# A nanobody against holo-[acyl-carrier-protein] synthase

The surface covered by this nanobody was made of helices and an adjoining loop, with positively charged arginines set among nonpolar side chains. It belonged to holo-[acyl-carrier-protein] synthase from Pseudomonadota. All structures and outcomes here were computed, and none of the estimated effects on binding was tested by experiment.

Target sequence: MIVGLGTDLVEIARMERLLARHGDRALTRLLHVQERAECPRAPDRAARFLARRFAAKEAAAKALGTGIANGIRFADLQVSHDDRGRPLLNLHGEARQHAQALGATGHHLSISDEQTHALAFVVLESSD

Starting nanobody: EVQLVESGGGLVKPGGSLRLSCAASGFTLSDYTTAWFRQAPGKEREFVSAIFADGSIYYADSVKGRFTISRDNAKNSLYLQMNSLRAEDTAVYYCAADNMEIRWGVGEEYYQYWGQGTLVTVSS

Modelled complex:
Amino acid sequence: MIVGLGTDLVEIARMERLLARHGDRALTRLLHVQERAECPRAPDRAARFLARRFAAKEAAAKALGTGIANGIRFADLQVSHDDRGRPLLNLHGEARQHAQALGATGHHLSISDEQTHALAFVVLESSD
Amino acid sequence: EVQLVESGGGLVKPGGSLRLSCAASGFTLSDYTTAWFRQAPGKEREFVSAIFADGSIYYADSVKGRFTISRDNAKNSLYLQMNSLRAEDTAVYYCAADNMEIRWGVGEEYYQYWGQGTLVTVSS
């Protein structure tokens, strides 16, 4: 049973501007510590990386139905990958608690990007 | 030097109203995300409301419909109009600001600059 659904579309140029203005502070704000280690050093690749991750985290927040409320942080909406490179969503802190309150027992993440934008979808499901 | 100074706190009866002010100096408020937080005795500081750099506004669920955040760019000041006050609104209220342009800002760790706080007491 689907208990949450979210999608988000992010302009890569927006992430370019954040990186240009804020440098490493943007990475610390937006990324889990394990995600920061994966971030490319080249600015254009870093911006695409951030756009994918930001879209995934926004989509996850929408699927939780919380947005920026209730103490949820970008770092709590971690993106990782399985052995085949498929993106995975890992929920920490307040995000995990909200997913549990929804009765979510599984979550799924898909990410796509093009020349100018990144797109992400998140589905939360209940085994019930 | 960046400074935020809150004022307007005081004692008020349940159901009453207060208006808090936060005067900013050393930066232009409209270029920043600006927010109110509060800390009740013995509790952690919690998010109340924010105006993000893009102008969008967000309220914590506990204050929606009762509190109104606003900004006067000419006076470089942030305001919180608090109506229908309850005993659980008793807290020290803090003004906070940050210059990163994102809409995620409910965690206190996201704010670089803080005022000293103004006490609001809601009591019979």

Numbering is sequential along each chain and follows no antibody scheme.

The nanobody initially made most of its contacts through its third binding loop, CDR3. Its Asp98 formed salt bridges with target Arg25 and Arg29, its Glu101 with target Arg21, and its Glu109 with target Arg73. Binder Met100, Ile102 and Trp104 supplied nonpolar packing, while Tyr58, in the second binding loop, CDR2, rested on target Ala69.

## Phe52→Leu

The calculation disfavored Phe52→Leu in CDR2 relative to the starting design. The phenylalanine had no consistent contact with the target, and the leucine variant could not be placed reliably. The ring may have supported the binder's own loops, but interface contacts did not explain the result.

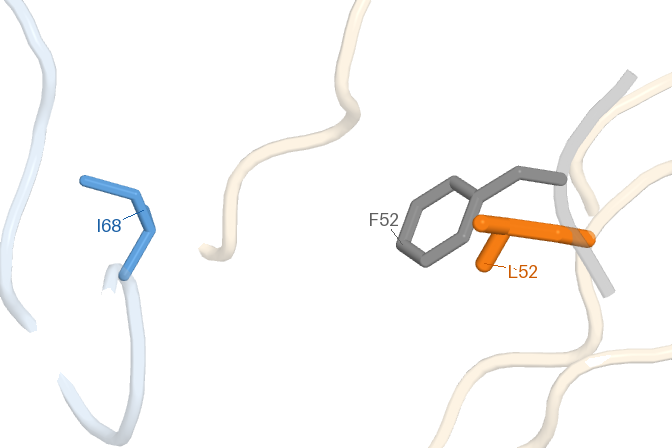
Phe52→Leu near target Ile68, with the old side chain in gray, the new one in orange and the target in blue. Throughout, dashed lines are the polar contacts of just the one model drawn; the description keeps to bonds found in a majority of the models.

## Phe52→Tyr

Phe52→Tyr was neither favored nor disfavored by the calculation. Tyrosine preserved the aromatic ring and leaned against target Ile68, but this added contact brought no clear advantage. The starting design was retained.

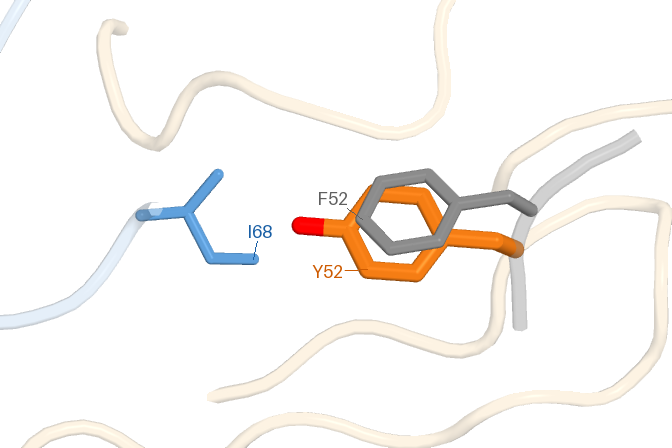
Phe52→Tyr beside target Ile68.

## Val106→Ile

In CDR3, Val106→Ile was disfavored by the calculation. Valine had sat against Gly71 in the target loop, whereas the variant had no dependable binding position. Packing against glycine brings a side chain close to the backbone, perhaps leaving little room for isoleucine's extra carbon.

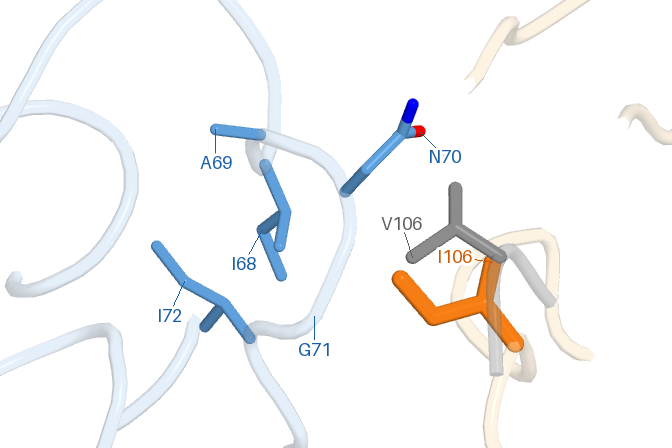
Val106→Ile alongside the target loop from Ile68 to Ile72.

## Gly107→His

The calculation favored Gly107→His in CDR3, making this the best design so far. Glycine had only grazed target Arg73. Histidine packed against target Gly71 and Arg73 and formed hydrogen bonds with Arg73 and the backbone of Gly71 and Ile72. Binder Trp104 also gained contact with that arginine. A flat ring able to donate and accept hydrogen bonds plausibly suited the loop's exposed polar groups.

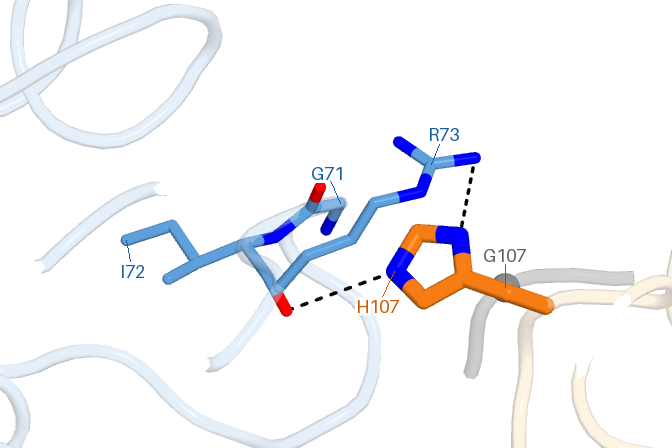
Gly107→His with target Gly71, Ile72 and Arg73.

## Tyr58→His, Asn99→His and Glu109→Asp

Made together on the His107 design, Tyr58→His, Asn99→His and Glu109→Asp were strongly disfavored by the calculation. The original residues had, respectively, packed against target Ala69, hydrogen-bonded to Arg25 and formed a salt bridge with Arg73. No reliable complex emerged for the variant. The shorter aspartate may have struggled to reach its partner, but no single mutation could be blamed.

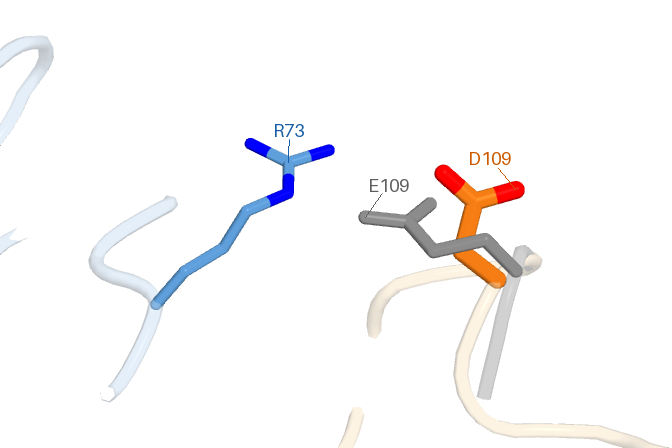
Glu109→Asp near target Arg73, with the variant laid onto the earlier design's pose.

## Gln112→Leu

Gln112→Leu, late in CDR3, was strongly disfavored by the calculation. Glutamine had lain against Arg25 on a target helix, and with leucine the binder's placement became uncertain. The mutation removed a polar amide beside a charged residue, though the packing contact alone did not account for so large an effect.

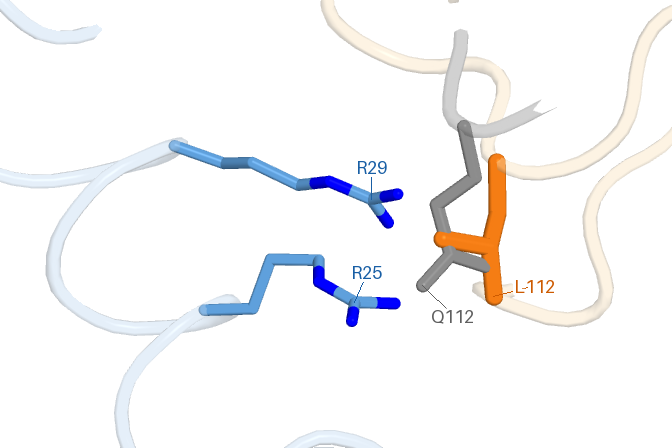
Gln112→Leu near target Arg25 and Arg29.

## Glu101→Phe

The calculation strongly disfavored Glu101→Phe in CDR3. Besides its salt bridge with target Arg21, the glutamate had hydrogen-bonded to target His22, touched Leu18 and made a backbone hydrogen bond to Arg14. The variant yielded no trustworthy arrangement, probably because phenylalanine offered neither the charge nor the side-chain acceptors for this polar patch.

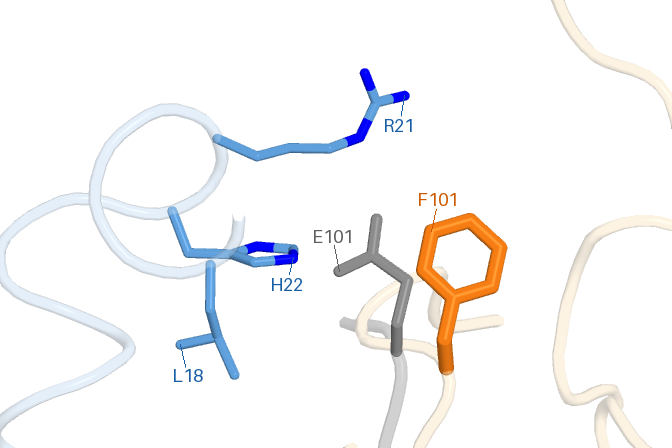
Glu101→Phe among target Leu18, Arg21 and His22.

## Gln112→Trp

Gln112→Trp was strongly disfavored by the calculation. Where glutamine had rested on target Arg25, no contacts could be assigned with confidence to tryptophan. Aromatic rings can stack against arginine, but the bulky indole may have been hard to accommodate here.

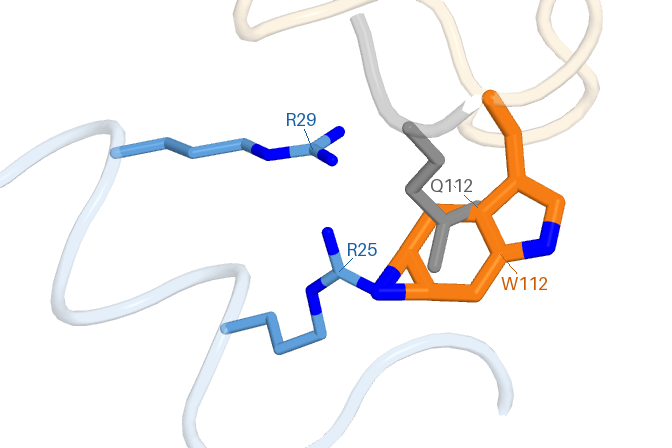
Gln112→Trp near target Arg25 and Arg29.

## Phe52→Tyr, Ile102→Leu and Tyr110→Pro

The combination of Phe52→Tyr, Ile102→Leu and Tyr110→Pro was strongly disfavored by the calculation. In the best design so far, binder Phe52 met target Ile68, Ile102 nestled among target Leu18, Leu30 and Phe74, and Tyr110 lay against target Arg29. The variant could not be positioned reliably.

Because Phe52→Tyr had been neutral in the starting design, leucine's different branching or proline's backbone constraint seemed likelier causes. Neither was tested alone.

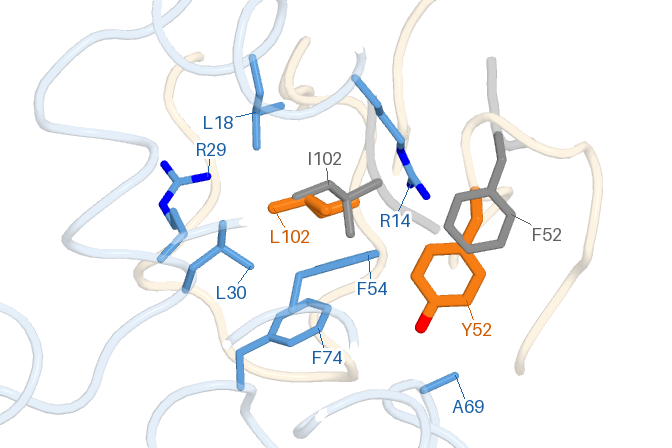
Ile102→Leu and Phe52→Tyr with target residues including Leu18, Leu30, Phe54, Ala69 and Phe74.

## Arg103→Pro

Arg103→Pro in CDR3 was favored by the calculation and joined His107 in the best design so far. Arginine had merely brushed target Ile68, and proline made no persistent contact in this model. Binder Glu101 lost its backbone hydrogen bond to target Arg14, while Ile102 and Trp104 lost packing against target Phe74 and Ile72, respectively.

The contacts therefore did not explain the gain. Proline may have stiffened the loop, or removing a positive charge may have eased the approach to an arginine-rich surface.

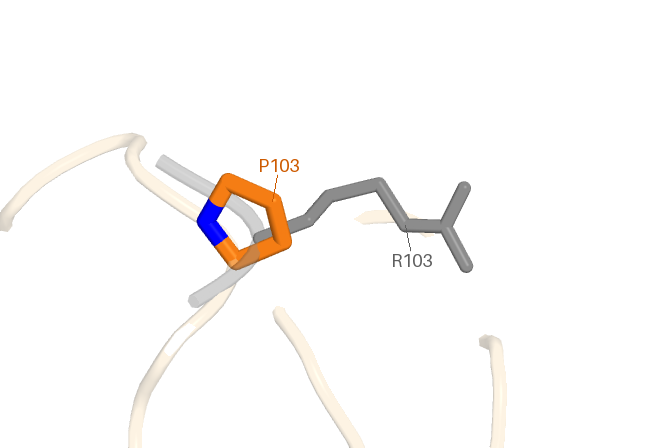
Arg103→Pro, with no target residue close enough to be drawn.

## Val106→Pro

The calculation was essentially indifferent to Val106→Pro, and valine was kept. Proline packed against target Gly71, which valine by now only skimmed, but binder Glu101 lost its salt bridge with target Arg21. The gain and loss may have offset each other.

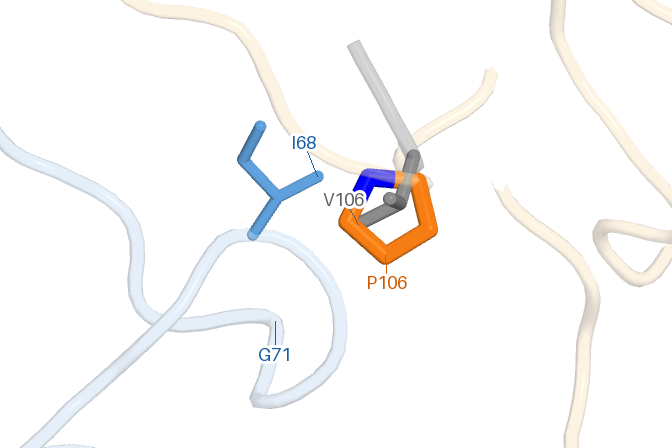
Val106→Pro beside target Ile68 and Gly71.

## Met100→Asp

Met100→Asp in CDR3 was strongly disfavored by the calculation. Methionine had stretched across target His22, Arg25, Ala26 and Arg29, whereas the variant lacked a well-defined binding mode. Despite the nearby positive charges, this helical surface seemed to suit a long, flexible, nonpolar side chain. Aspartate would cover less of it and be costly to strip of water.

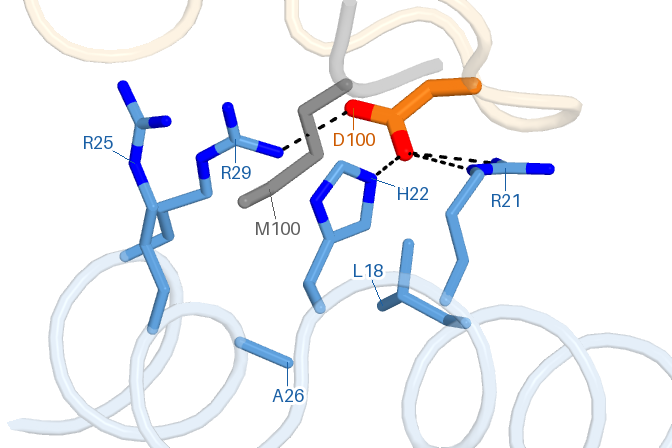
Met100→Asp with target residues including His22, Arg25, Ala26 and Arg29.

## Ala53→Met, Val106→Pro and Gln112→Leu

Together, Ala53→Met, Val106→Pro and Gln112→Leu were favored by the calculation, and all three were carried forward. Binder position 53, in CDR2, had no lasting target contact before or after. Position 106 exchanged a glancing contact with target Gly71 for one with Ile68, and Leu112 rested on target Arg25 as glutamine had.

These small shifts left the gain unexplained. Pro106 alone had been neutral, and Leu112 strongly disfavored before Pro103 was present. The effect of leucine apparently depended on the surrounding sequence, and no one mutation could be credited.

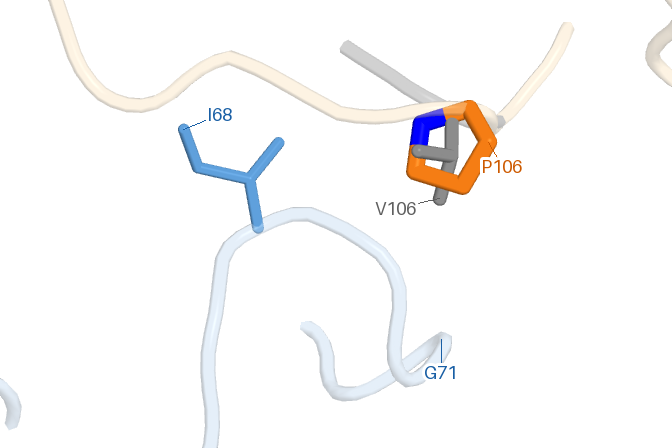
Val106→Pro with target Ile68 and Gly71.

## Leu112→Tyr

Against the updated design, the calculation disfavored Leu112→Tyr. Both side chains packed against target Arg25, so no lost contact explained the difference. Taken with the tryptophan variant, the result suggested that large aromatic rings fitted this position poorly.

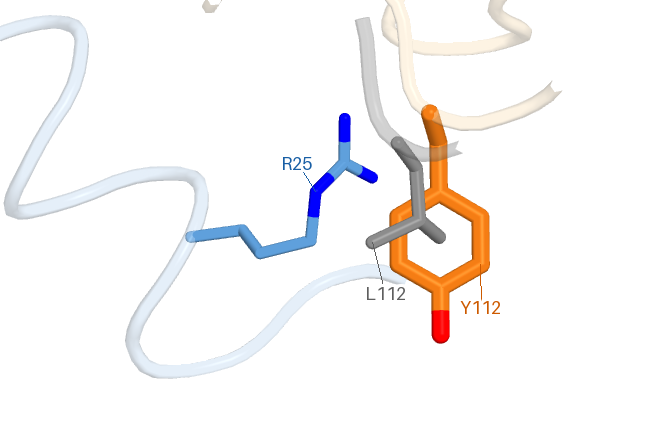
Leu112→Tyr beside target Arg25.

## Tyr110→Asp

Tyr110→Asp in CDR3 was disfavored by the calculation. Aspartate kept tyrosine's packing and backbone hydrogen bond with target Arg29 and added a salt bridge to it. Binder Glu101 gained packing against target Arg21, but Pro103, which by now reached target Leu30, lost that contact. The new charge pair may not have repaid the loss of the ring and of nonpolar packing nearby.

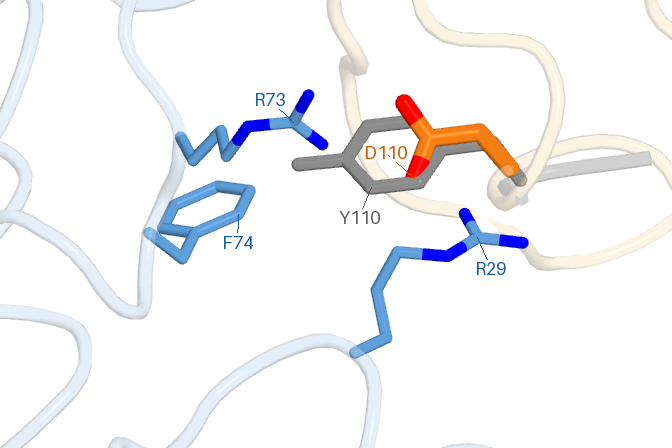
Tyr110→Asp with target Arg29, Arg73 and Phe74.

## Gly105→Met

The calculation strongly disfavored Gly105→Met in CDR3. Glycine had scarcely reached target Ile68, whereas methionine pressed against target Arg29, Ile68 and Phe74, and binder Ile102 regained contact with Phe74. However, binder Pro103 lost its backbone hydrogen bond to target Arg29 and its packing against Leu30. The added bulk probably displaced a loop whose shape depended on glycine's small size or flexibility.

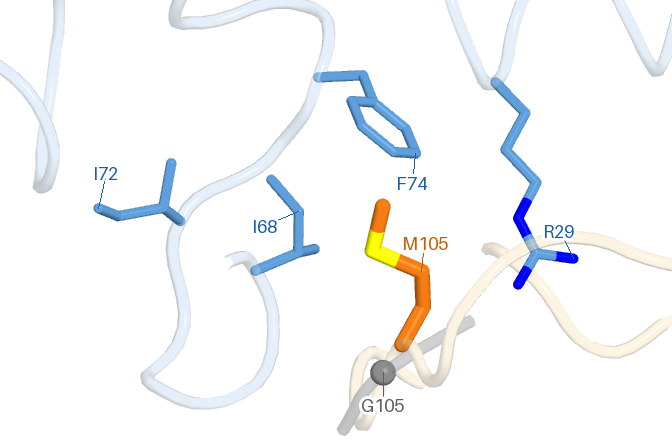
Gly105→Met among target Arg29, Ile68, Ile72 and Phe74.

## The final design

The best design overall carried Ala53→Met, Arg103→Pro, Val106→Pro, Gly107→His and Gln112→Leu. The calculation strongly favored it over the start, although confidence in its predicted interface was only moderate.

Final nanobody: EVQLVESGGGLVKPGGSLRLSCAASGFTLSDYTTAWFRQAPGKEREFVSAIFMDGSIYYADSVKGRFTISRDNAKNSLYLQMNSLRAEDTAVYYCAADNMEIPWGPHEEYYLYWGQGTLVTVSS

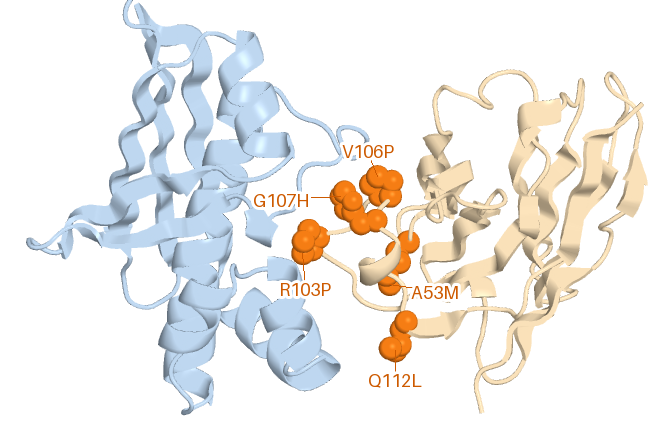
The whole final complex, with the target in pale blue, the binder in pale orange and side chains that differ from the start as orange spheres.

## What this target wants from a binder

The predictions favored a CDR3 that combined charge pairing with nonpolar packing. Acidic binder residues at 98, 101 and 109 met the target's arginines, and His107 offered a polar ring to the loop around target Gly71 and Arg73. The long Met100 covered a helical face, Ile102 lay against target Arg14, Leu18 and Phe54, and the compact Pro103 against target Arg29, Leu30 and Phe74. Aromatic binder residues added to the cover, with Phe52 and Trp104 on target Ile68, Tyr58 on Ala69 and Tyr110 on Arg29.

The predictions also favored keeping glycine at binder position 105 and valine or proline at 106. They argued against leucine at 52, phenylalanine at 101 and large rings at 112, where leucine was accepted only alongside other mutations. Even beside the target's arginines, they favored preserving the packing of Met100 and Tyr110 over adding negative charge.